Side-chain swaps in a minibinder against FliW

The target was flagellar assembly factor FliW from Thermosipho africanus.

Target sequence: MKYNTRLGEIEINENEIITFEKGIPGFEHLRKFSVISLKDTLPILWLVSLEDENVSLPIIDPWIVDKNYEIEISNEDIKELEIEDKEKVAVWAILTIPSGHPEETTVNLRAPIVINMEKGKGKQIILDTEKYKIKHKLSEFSFQE

Starting binder sequence: MRLRRIPRPRFDPDEVERRLDELAPVYALIFNIQGEPPGEDDEDYKEQGRRFLRLILRVARRQ

The two are predicted to dock like this:
């Protein structure tokens, strides 16, 4: 099926649709998303709403930002996402890229997007740890590990 | 349950750096996708794109 988005017109197969049963915080009314790769914006990918053409969220592989990134999800989250094979679970971190000041870009390492790719189910999960922040400046990781 | 990184095709930082001037205007696309134009008070969108790309490259190369 074809969808209009700020990335242009995209074609999404049914098995590429990710359902967020409770939406995403700030977008609780939007349930259906897809992860889209544009070669010219890599390593940034896009979590694109299939229900509001004006909603596309920039995401990045958190292990590109911090190679030591650790994520542990609860049994409740495993049940909600219907996870049966952890090797088919994707993890993304949302970026905030302020206009006019790209050097002030932040990444949300404390509340990653977790996707069961096998079942097409996603959720933004707030990690039960104080190791990560909702707003890490990317520059924190440019000269340190 | 501890999750780990699923292997993904890597982007190539050396290729991005070689094409930095070519790719810088495309990164203004990021702001358009978000519905926000680049800031106008400090510089044009190409320079903002270069700053953003260099930040990303520094982060990626540290890994």

All structures and binding outcomes described here were predicted by computation, and none was measured in an assay.

The first variant combined the binder swaps I6E, Q34I, L55W and Q63W, and was predicted to be deleterious. Originally, I6 lay against target V89, A90 and M117, L55 met target L138 and S139, and both glutamines hydrogen-bonded to the target backbone. The variant could not be placed reliably, and no single swap could be blamed.

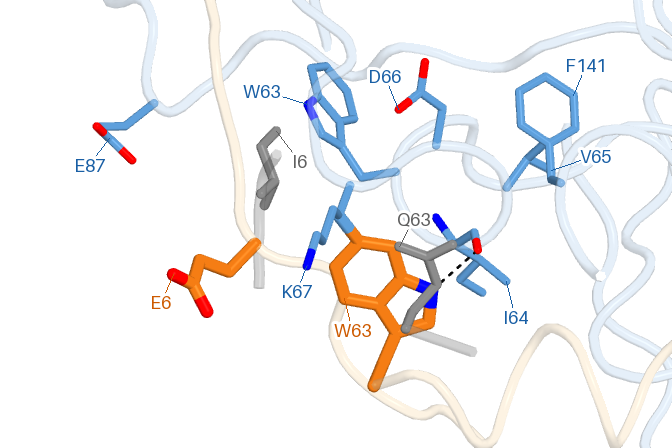
Q63W and I6E near target W63 to K67, E87 and F141, with old side chains gray, new ones orange and target residues blue. These views use one predicted model apiece and draw its polar contacts as dashes; the discussion ignores those that don't recur across predictions.

With L55R alone, predicted affinity decreased. The leucine had rested on target L138 and S139 from the binder's second helix, whereas the arginine variant had no dependable binding mode. A charged group probably suited this partly nonpolar site poorly.

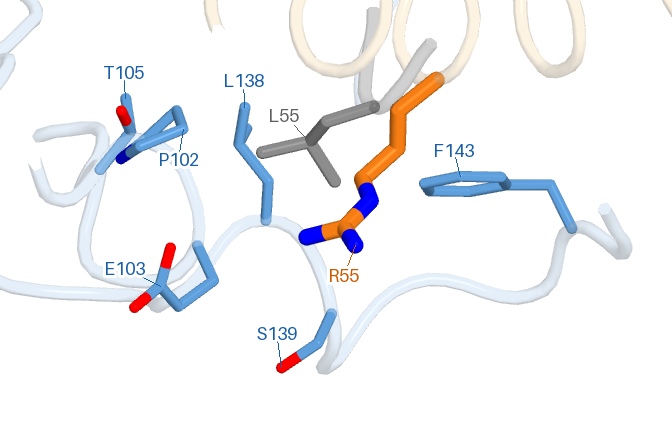
L55R beside target P102, E103, L138 and S139.

Together, R51T, A60F, R62F and Q63T were expected to reduce affinity. In the starting design, R51 formed a salt bridge with target E103, R62 hydrogen-bonded to the backbone of target F141, and Q63 to that of target V65 and K67. Losing these polar contacts, or adding bulk near target I64, may have mattered, but the new arrangement was uncertain.

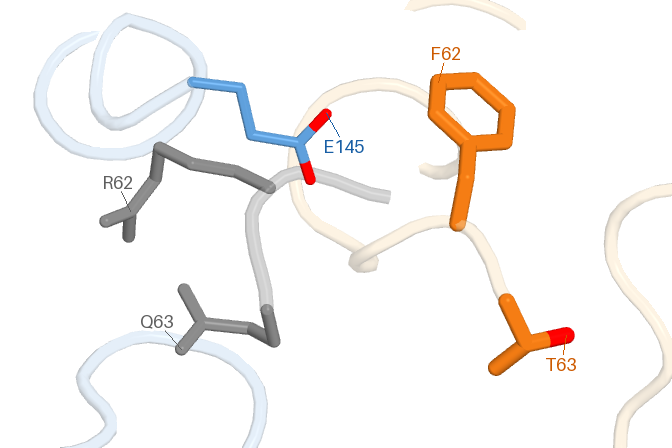
R62F and Q63T near target E145, with the old binder laid onto the new pose.

The single swap Q34M was predicted to be beneficial, and this variant became the running best. Methionine, in the first helix, kept the glutamine's contacts with target W46 and P58 but gave up its hydrogen bond to the backbone of target I97. A flexible, nonpolar side chain plausibly matched those rings better than an amide did.

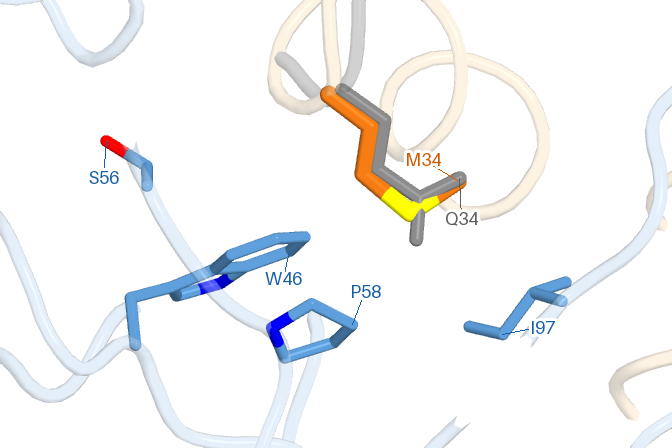
Q34M among target W46, S56, P58 and I97.

Adding L3A, R4I, P9R and Q63R to the Q34M design reduced predicted binding. L3 had paired its backbone with target I71 and nestled among target I71, I73, V89 and V91. In the variant the pose shifted, and the binder's N-terminal strand paired with target L7 and G8 instead. Shortening the leucine may have released the strand, although R63 also lost the glutamine's hydrogen bonds and brought a like charge near target K67.

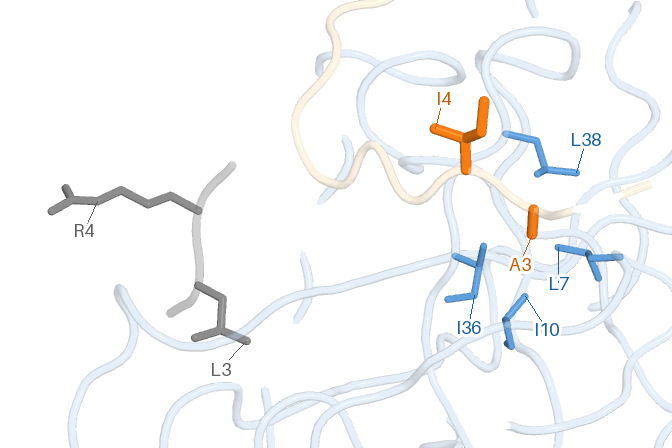
L3A and R4I near target L7, I10, I36 and L38, with the old binder laid onto the new pose.

M1W, Y27F, I30Q and R62H, made together, were predicted to be strongly deleterious. M1 had fitted against target I78, I83 and K86, and I30 against target W46, while Y27 had no stable partner and R62 met target S142. Extra bulk on the strand or polarity beside target W46 could have been responsible, but no trustworthy complex emerged to tell them apart.

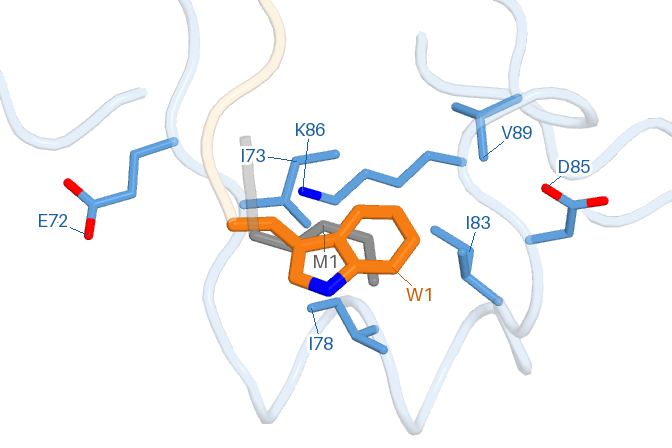
M1W among target I73, I78, I83 and K86.

For R10P, L29E, M34E and G39P, predicted affinity decreased. Of the replaced residues, only M34 had substantial target contacts, with W46 and P58. Burying a carboxylate there would probably be costly, and the prolines may have strained their loops, though the variant's placement remained unresolved.

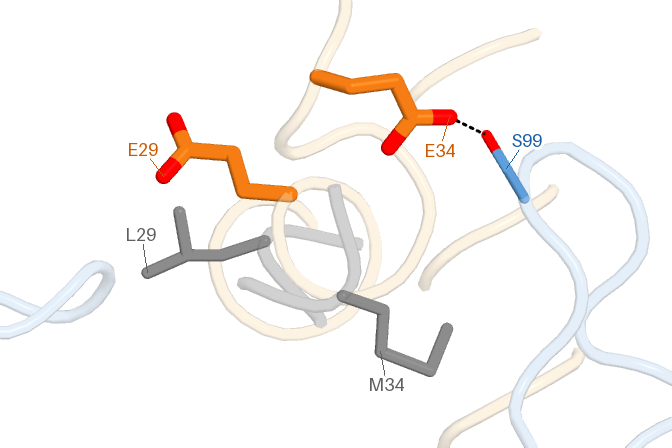
M34E and L29E near target S99, with the old binder laid onto the new pose.

The combination of R8A, Y27I, I33R and R62S left predicted binding essentially unchanged and was not carried forward. A8 lost the arginine's salt bridge to target D61, and R33 lost the isoleucine's contacts with target L7 and W46. Meanwhile, I27 reached target T41 and S62 hydrogen-bonded to the backbone of target F143, so gains and losses may have cancelled.

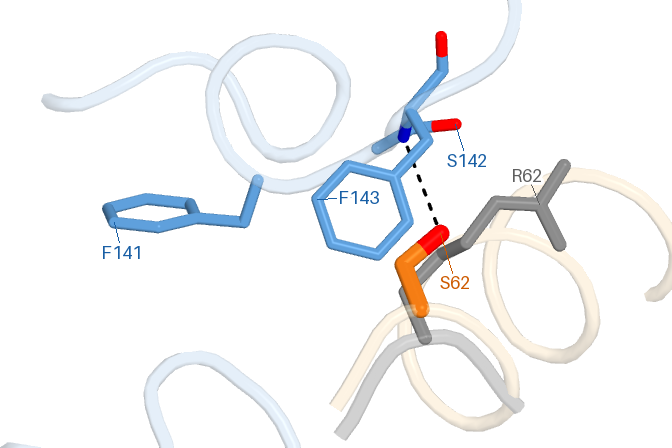
R62S beside target F141, S142 and F143.

On its own, R5F was expected to reduce affinity. The arginine, in the loop after the strand, had formed a salt bridge with target D61 and leaned on target W63. Phenylalanine found no lasting contact, suggesting that a long cationic side chain served this acidic and aromatic pair better than a neutral ring.

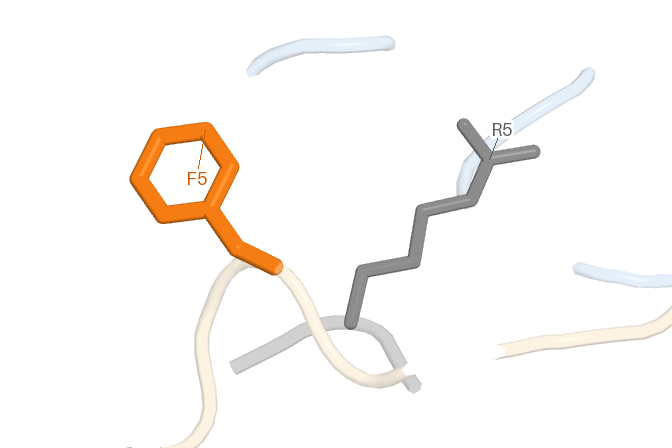
R5F, with the old binder laid onto the new pose and no target residue close enough to be drawn.

R62V, near the end of the second helix, was predicted to be deleterious. Valine kept the contact with target S142 and added target F143 and Q144, so local contacts did not explain the result. Its low helix propensity may have contributed, as may the loss of the distant backbone pairing between binder L3 and target I71.

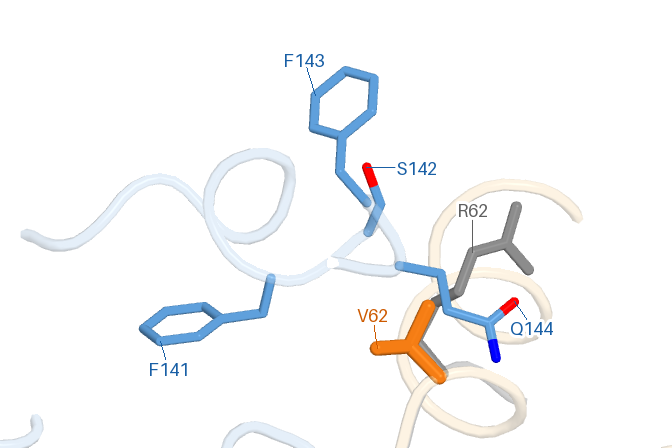
R62V beside target F141 to Q144.

With R4Y, N32K, E36Q and Q63L, predicted affinity decreased sharply. R4 had formed a salt bridge with target E87, the backbone of N32 had bonded to target R6, and E36 had no regular partner. Leucine could not reproduce the side-chain hydrogen bonds from Q63 to the backbone of target V65 and K67. This was one possible cause, but the variant lacked a credible docked structure.

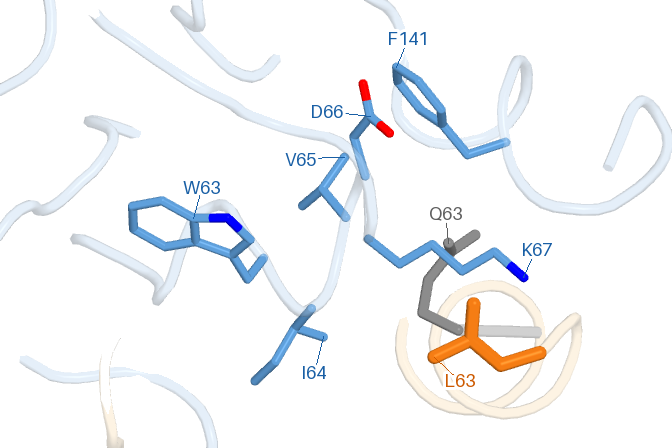
Q63L near target W63 to K67 and F141.

I6E, P9G, R58S and R62A were jointly expected to enhance affinity, and all joined Q34M in the running best. The loop swaps gave up contacts with target A90, M117 and L45, while S58 only grazed the target and A62 still met target S142. Elsewhere, binder R2 gained a salt bridge to target E72 and M1 gained contact with target I73, although R5 lost its bridge to target D61. A better-seated strand or the helix-favoring alanine might have helped, but no swap was isolated.

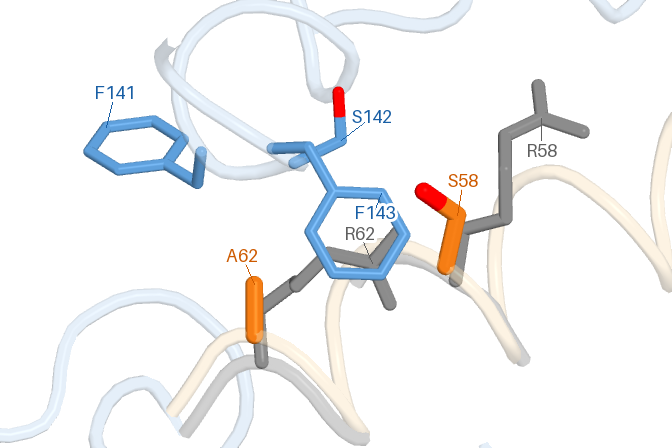
R62A and R58S beside target F141, S142 and F143.

On that background, M1Y, I33L, Q48L and R51K reduced predicted binding. Y1 lacked the methionine's contact with target I83, L48 lost the hydrogen bond to the backbone of target G100, and K51 did not keep the salt bridge to target E103. L33 stayed against target L7 and W46, making the other swaps likelier causes.

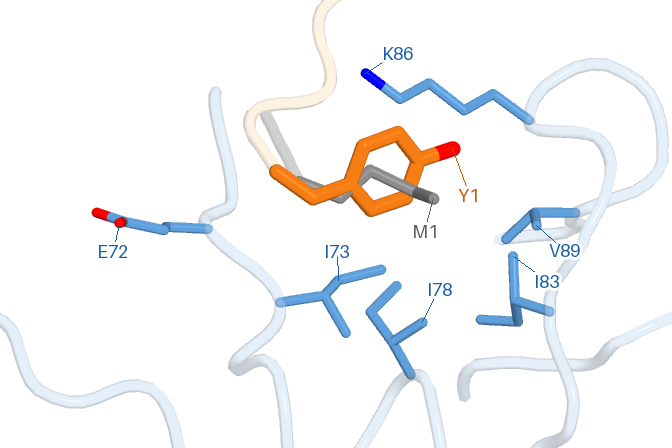
M1Y among target I73, I78, I83 and K86.

When R4Y, Y27V, N32G and E36L were introduced, predicted affinity increased, and the variant became the running best. In the loop after the first helix, E36 had only skimmed target S99, whereas L36 settled against target W46 and I97. V27 traded the tyrosine's hydrogen bonds to the backbone of target P98 and G100 for contact with target L42. G32 lost the bond to target R6, and Y4 remained peripheral. Added nonpolar contact was a plausible explanation, alongside the restored salt bridge from binder R5 to target D61.

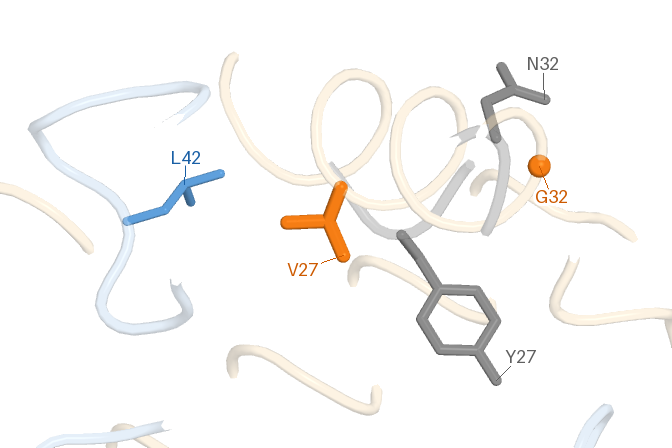
Y27V and N32G near target L42, with the old binder laid onto the new pose.

A variant carrying F11M, V16L, R19N and L55Y was expected to reduce affinity greatly. F11 had contacted target P43 and I64, and L55 target E103, L138 and S139, while V16 and R19 lay near target T41 and K39, respectively. No reliable complex was obtained. Tyrosine may have been too large for position 55, though the other swaps could have contributed.

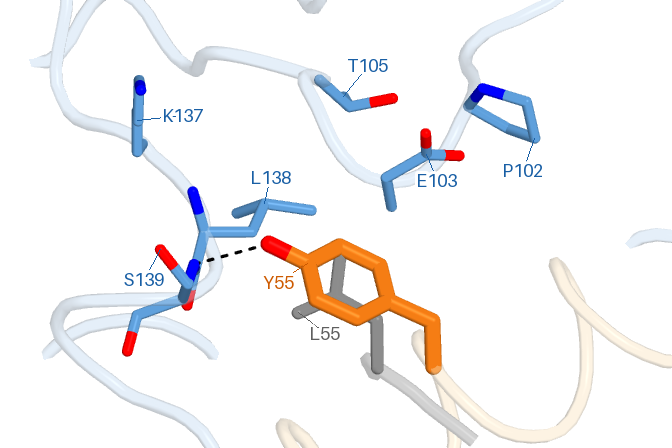
L55Y beside target P102, E103, L138 and S139.

The best design overall carried R4Y, I6E, P9G, Y27V, N32G, Q34M, E36L, R58S and R62A. Its predicted binding was greatly improved over the start, and its interface was modelled with moderate confidence.

Final binder sequence: MRLYREPRGRFDPDEVERRLDELAPVVALIFGIMGLPPGEDDEDYKEQGRRFLRLILSVARAQ

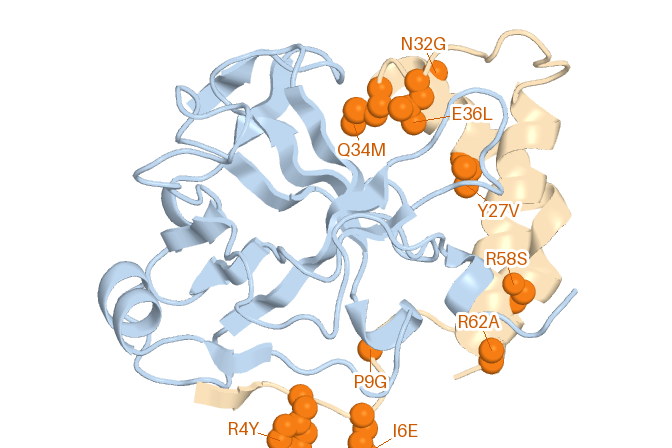
The final complex, with the target pale blue, the binder pale orange and side chains that differ from the start as orange spheres.

Overall, the predictions favored nonpolar side chains around target W46, L7 and I97, supplied by binder I30, F31, I33, M34 and L36. Among these, only methionine at 34 was supported by a single swap. They also favored an N-terminal strand paired with target I71 and I73, with M1 and L3 as hydrophobic anchors, followed by arginine at 5 facing target D61 and W63. Along the second helix and its end, the favored design kept R51 for target E103, F52 for target I44 and P102, L55 and V59 for target L138, and Q63 for hydrogen bonds to the target backbone. Alanine or serine appeared acceptable at binder position 62.

The predictions most directly disfavored phenylalanine at binder position 5, arginine at 55 and valine at 62. With less certainty, because the swaps came in groups, they argued against aromatic residues at 1 or 55, a shortened side chain at 3, polar or charged residues at 30 or 34, and replacement of R51 or Q63.